# Fitting a helical minibinder to an ArsR family protein

The starting design is a 90-residue minibinder that meets its target with three helices. The target is an ArsR family bacterial regulatory protein from Actinomycetes.

Target sequence: MTMNQQGCVPGTGAAEALFRSLSDGTRLAIVRRLAEGEARVSDLVERLGSAQSTISAHVACLRDCGLVEGRPEGRQVFYRLARPELLDLLASAERLLEATGEAVALCPEYGVATVHE

Starting binder: HLSKKEEMEIRLEYMKEKEEQLQELLDKDKANGASEEDIENTEFLLQLVKDFVKMAQEFIEAIDNGEEVDNEPMLVAFFRILKDEANEVL

Predicted starting complex, target first:
């Protein structure tokens, strides 16, 4: 019996795997660029400016997680978001981060740190 | 049951072979007047493969020197996408 029998275990395990996959700034930037349309790795490198190997590795990780898929065409591969629902998730996450960022800026630790009496 | 070093050596040999094949393809494409897009795409992939070869060699050297390495998952992911893209070209 294998620990990872046929991928995702229902419940929080699958959710944890999803957010772990999205937990990198470069990876998020790649996903955001792919939300605008499909791209080759070379297009991602030109847009994002990160090292070519780093972007390639992140695309591979996203593909292995099922969030990105490649479409071969001639001698090149165009990558795209495999799940249109991911766009909605990212939009919601951005709204949450905007709200959380404002809340964090008002958080007691920050206010306490500025008290100088 | 292969060590991290032995697994990376296998990946390194695989990509050294792909590097040679891509260089040969690129040379033929330039001589035969392949499209600029095909040449540019092959050149880009060849550079990525060269980057992998360098990084894999450094990984193996670090292990030989008793250094801790933490980039194995990234190198493996990089290998997998390069393998698939090279198969589309070659």

The binder's first helix reaches target Arg75, which sits in a loop between two strands. The second runs from that loop past target Arg40 to Gln52 and Ser53. The third lies along the target's helical surface from Ser53 to Asp64 and continues onto the strands.

All structures and binding effects here are computed predictions, with no experimental measurements behind them. Each variant is built on and compared with the baseline, the best design so far.

## Around the target's Arg75 loop

Leu25Ser replaces a leucine in the binder's first helix that rests against target Arg75. The predicted effect is strongly negative, and the variant cannot be placed reliably on the target. Serine is polar and a modest helix former, so it may suit this helical position poorly.

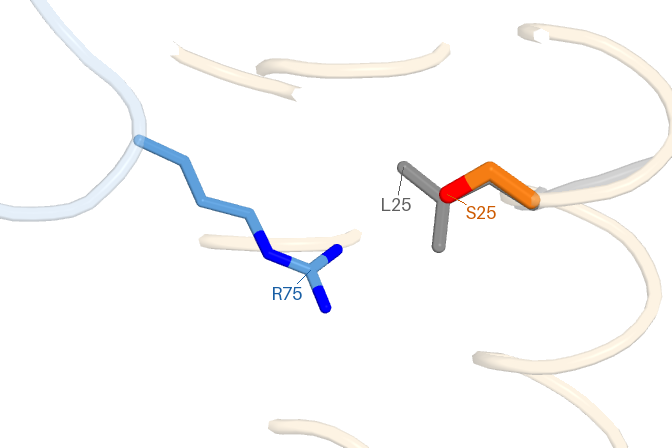
Leu25Ser laid onto the earlier design's pose, with the old side chain gray, the new one orange and target Arg75 blue. Only one of the repeated predictions is pictured each time, with dashes for its possible hydrogen bonds; a bond that most other predictions lack is treated as absent in the text.

Binder Asp38 touches the same arginine from the second helix, and Asp38Leu makes it hydrophobic. Predicted affinity is much lower. No dependable binding arrangement emerges, perhaps because a negative charge is needed beside the positive arginine.

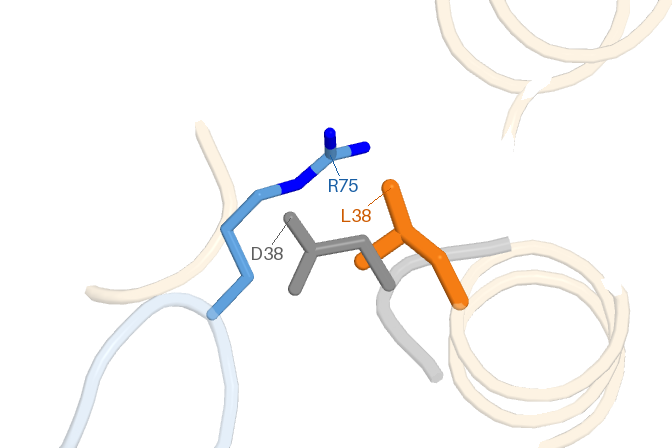
Asp38Leu beside target Arg75.

Near the end of the binder's third helix, Glu88Gln neutralizes a glutamate that lies against target Pro72 and Val77. The mutation is predicted to stabilize the complex and joins the baseline. The glutamine contacts target Pro72 and Arg75 and hydrogen-bonds to the backbone of Gly74. An amide can donate a hydrogen bond where a carboxylate cannot, though simply removing the charge may also help.

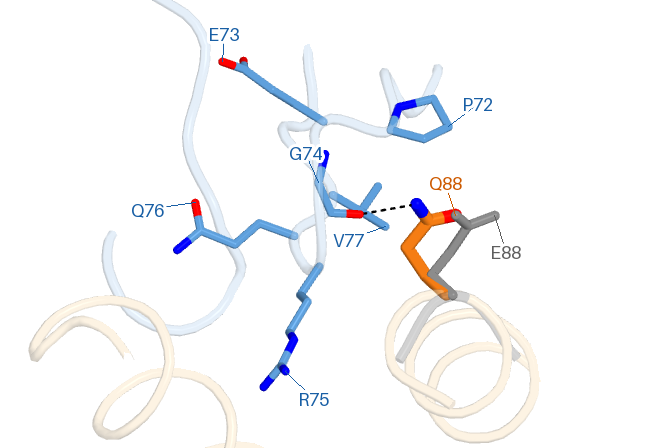
Glu88Gln with the target segment from Pro72 to Val77.

## Polar contacts with target Arg63, Arg75 and Gln76

Asp84Tyr puts an aromatic ring where the binder's third helix forms a salt bridge with target Arg63. Predicted affinity falls sharply, and the model finds no convincing placement for the binder. Loss of the charge pair is a likely cause, possibly compounded by the ring's bulk.

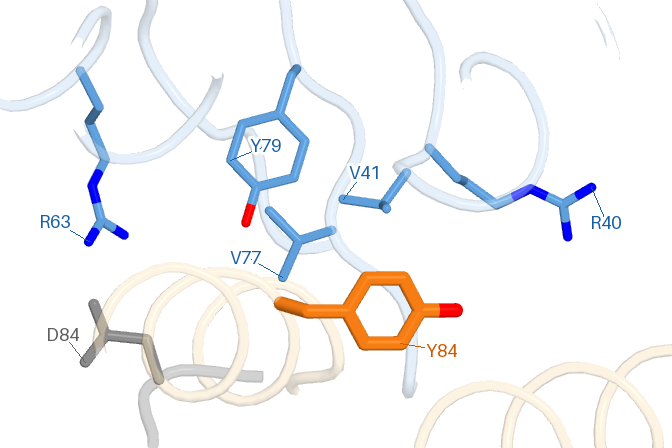
Asp84Tyr laid onto the earlier design's pose, near target Arg40, Val41, Arg63, Val77 and Tyr79.

Asp38Gln swaps the binder aspartate next to target Arg75 for a longer, neutral amide. This is predicted to destabilize the complex severely, leaving its geometry uncertain. Since leucine and glutamine fare alike, the position probably depends on aspartate's charge, its short reach, or both.

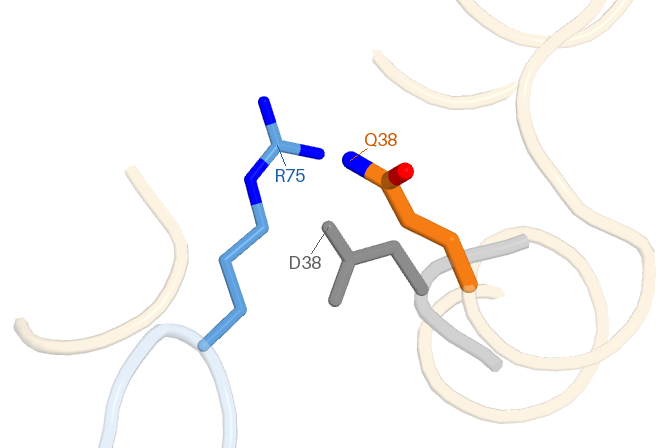
Asp38Gln next to target Arg75.

One residue earlier in the binder, Glu37His replaces a glutamate that hydrogen-bonds to target Gln76. Here the predicted effect is negative. Histidine makes no lasting contact with the target, which suggests that its ring cannot reproduce the reach of the flexible carboxylate side chain.

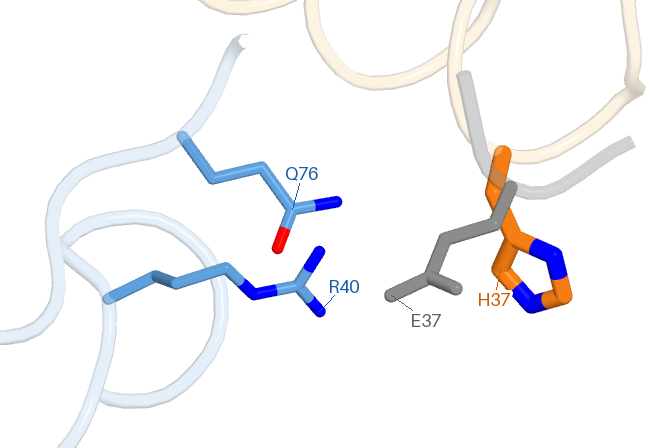
Glu37His with target Arg40 and Gln76.

Asp84Gln offers target Arg63 a neutral amide in place of its salt-bridge partner. The variant has far lower predicted affinity. The glutamine still hydrogen-bonds to Arg63, while binder Asn41 trades a hydrogen bond to the target's Arg75 backbone for one to Arg40. Taken with the tyrosine result, this implies that a neutral partner for Arg63 is a poor substitute for a charged one.

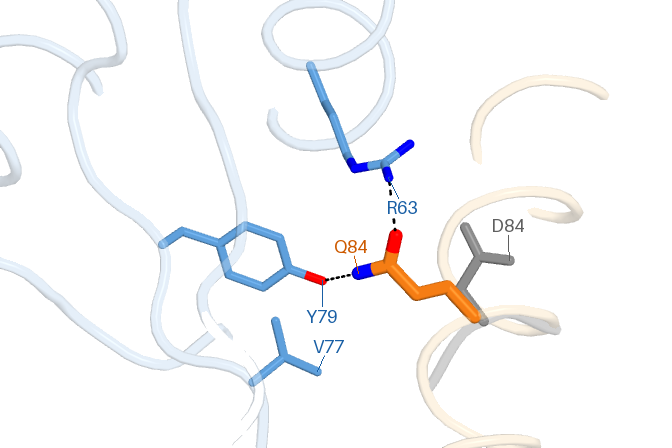
Asp84Gln with target Arg63, Val77 and Tyr79.

## Along the binder's third helix

Binder Phe78 covers target Ser53 and Ser56, and Phe78Ala removes its ring. The predicted effect is large and negative. Alanine only grazes those serines and target Ala57, probably because such small target residues need a large partner to fill the space between the helices.

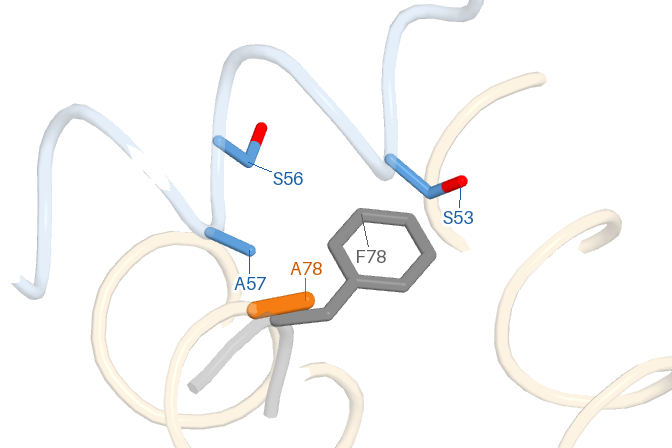
Phe78Ala opposite target Ser53, Ser56 and Ala57.

Pro73Gly changes a binder residue that has no persistent contact with the target. Predicted affinity is higher, so the baseline becomes Pro73Gly/Glu88Gln. Glycine also stays clear of the target, but binder Met74 now reaches target His58, and binder Ala77 reaches Cys61. Removing proline's rigid ring may let this part of the helix settle closer.

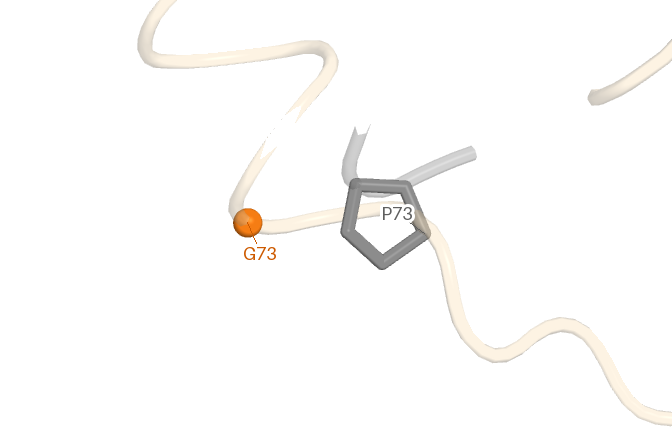
Pro73Gly, with no target residue close enough to be drawn.

Phe78Trp enlarges the binder ring that, in this baseline, lies over target Ser53, Ser56 and Ala57. It is predicted to stabilize the complex greatly, giving the new baseline Pro73Gly/Phe78Trp/Glu88Gln. Tryptophan keeps those contacts and adds a hydrogen bond to Ser56. Its broad indole ring, with an NH donor, seems well matched to a surface of small, partly polar residues.

Other contacts shift too. Binder Ala77 meets target Asp64, and the backbone of binder Arg80 hydrogen-bonds to target Arg63, while binder Asn41 and Met74 lose their packing against target Gln76 and His58, respectively.

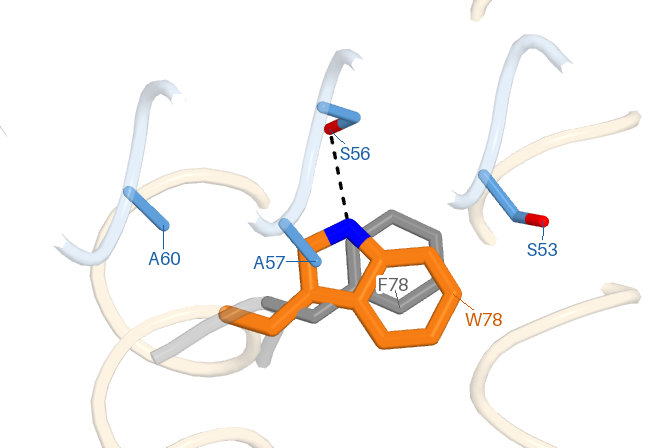
Phe78Trp over target Ser53, Ser56, Ala57 and Ala60.

Ile81Lys introduces a charge where the binder's isoleucine nestles among target Val59, Ala60, Arg63 and Tyr79. A steep drop in predicted affinity follows, with no trustworthy model of the complex. Lysine would probably have to bury its charge in a largely nonpolar patch, close to an arginine that repels it.

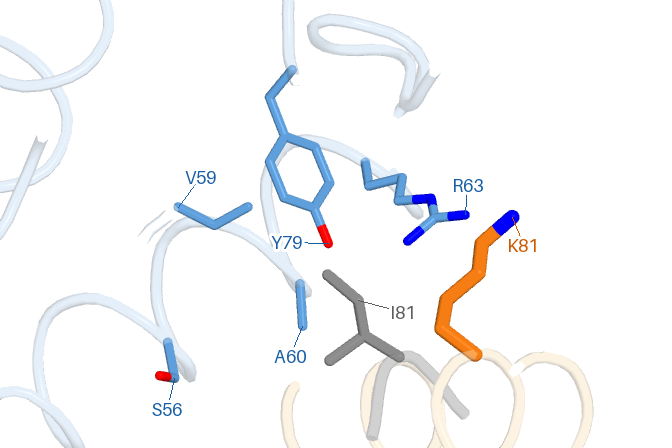
Ile81Lys among target Ser56, Val59, Ala60, Arg63 and Tyr79.

## The target's loop and serine patch

Leu25Ala shortens the binder leucine that leans on target Arg75. Predicted affinity is essentially unchanged, and the baseline keeps leucine. Alanine has no regular target contact, while binder Asn41 regains its packing against target Gln76. The leucine contact thus looks dispensable, and the earlier serine result may reflect polarity or helix stability, although that variant was built on a different baseline.

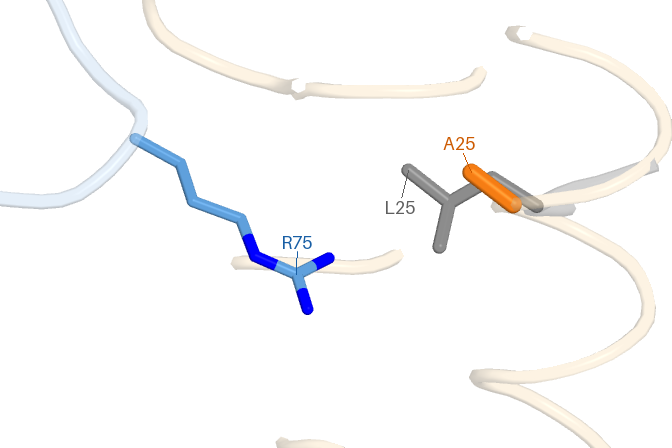
Leu25Ala near target Arg75.

Binder Gln88 touches target Pro72, Arg75 and Val77 and hydrogen-bonds to the Gly74 backbone; Gln88Thr puts a shorter, branched residue there. The predicted effect is neutral, so glutamine stays. Threonine retains only the Arg75 and Val77 contacts, suggesting that the Gly74 hydrogen bond is not essential.

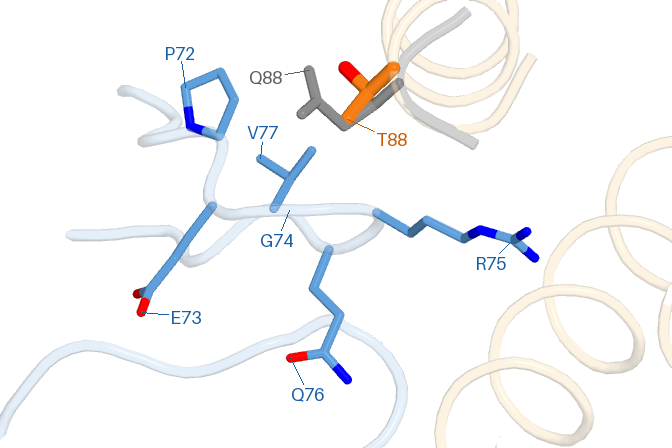
Gln88Thr alongside target Pro72 through Val77.

Trp78Ala strips away the binder indole that spans target Ser53, Ser56 and Ala57 and hydrogen-bonds to Ser56. The complex is predicted to be much less stable. Alanine merely brushes target Ala57 and Ala60, and binder Ala77 loses touch with target Cys61. As with Phe78Ala, the likely problem is the gap left by a missing ring.

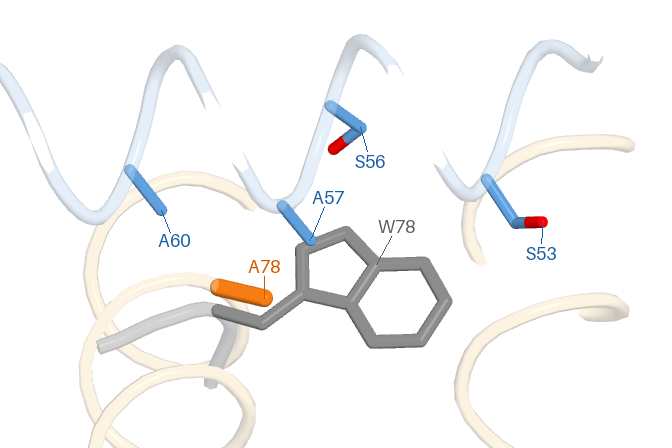
Trp78Ala facing target Ser53, Ser56, Ala57 and Ala60.

## The binder's second helix and the target's strands

Asn41Glu places an acid where the binder's asparagine hydrogen-bonds to the backbone of target Arg75. Predicted affinity stays about level, and the mutation is not carried forward. Glutamate forms a salt bridge with target Arg40, hydrogen-bonds to Ser42 and lies against Arg40 and Gln76. These gains may be offset by losing the backbone bond and the packing of binder Glu85 against target Tyr79.

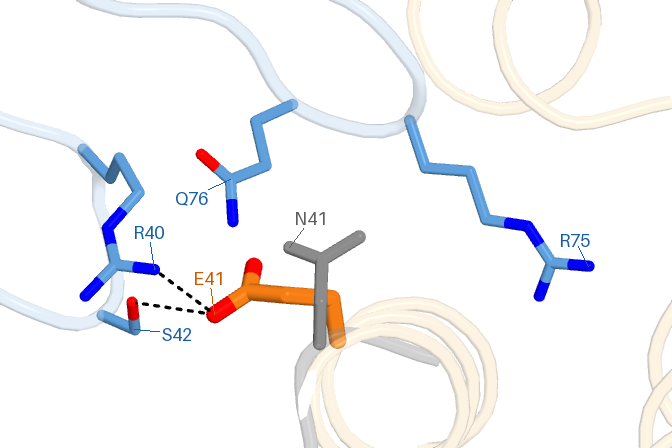
Asn41Glu with target Arg40, Ser42, Arg75 and Gln76.

Gln88Phe substitutes an aromatic ring for the binder amide that bonds to target Gly74 and touches Pro72, Arg75 and Val77. There is little predicted effect, and the baseline stands. The ring rests on Pro72 and Val77. Binder Asn41 now leans on target Arg75 and moves its hydrogen bond to Gln76, while binder Glu85 loses its packing against target Tyr79. With glutamine, threonine and phenylalanine all comparable, the earlier gain at position 88 may owe most to removing the negative charge.

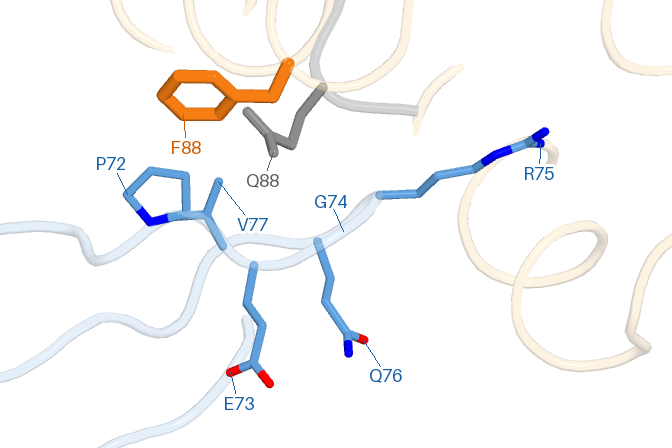
Gln88Phe beside the target stretch from Pro72 to Val77.

In the binder's second helix, Gln47Asn trims one methylene from a side chain that touches target Gln52. Predicted affinity hardly moves, and glutamine is retained. Asparagine only skims Gln52, so this contact probably contributes little.

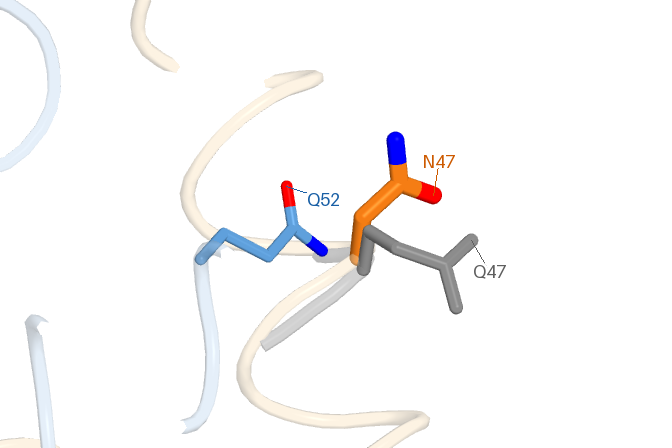
Gln47Asn near target Gln52.

## The whole interface

The best design overall is Pro73Gly/Phe78Trp/Glu88Gln, with a confidently modelled interface and much higher predicted affinity than the starting binder.

Final binder: HLSKKEEMEIRLEYMKEKEEQLQELLDKDKANGASEEDIENTEFLLQLVKDFVKMAQEFIEAIDNGEEVDNEGMLVAWFRILKDEANQVL

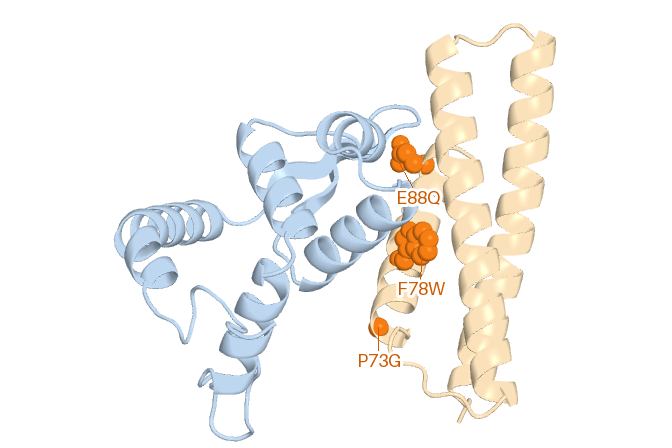
The final complex, with the target pale blue, the binder pale orange and the side chains that differ from the start as orange spheres.

The predictions favor a binder whose third helix carries a large aromatic residue at position 78, best of all tryptophan, over target Ser53, Ser56 and Ala57. They also favor hydrophobic isoleucine at 81 against target Val59, Ala60 and Tyr79, and aspartate at 84 paired with target Arg63. Glycine is preferred to proline at 73, apparently through its effect on neighboring contacts. In the second helix, Glu37 and Asp38 are worth keeping as acids facing target Arg40, Gln76 and Arg75.

There is more latitude elsewhere in the binder. Position 88 accepts quite different neutral side chains, 25 takes leucine or alanine, 41 takes asparagine or glutamate, and 47 takes either amide. The changes to avoid, according to the predictions, are removing the ring at 78, putting lysine at 81 or serine at 25, and giving up the acids at 37 and especially 38 and 84.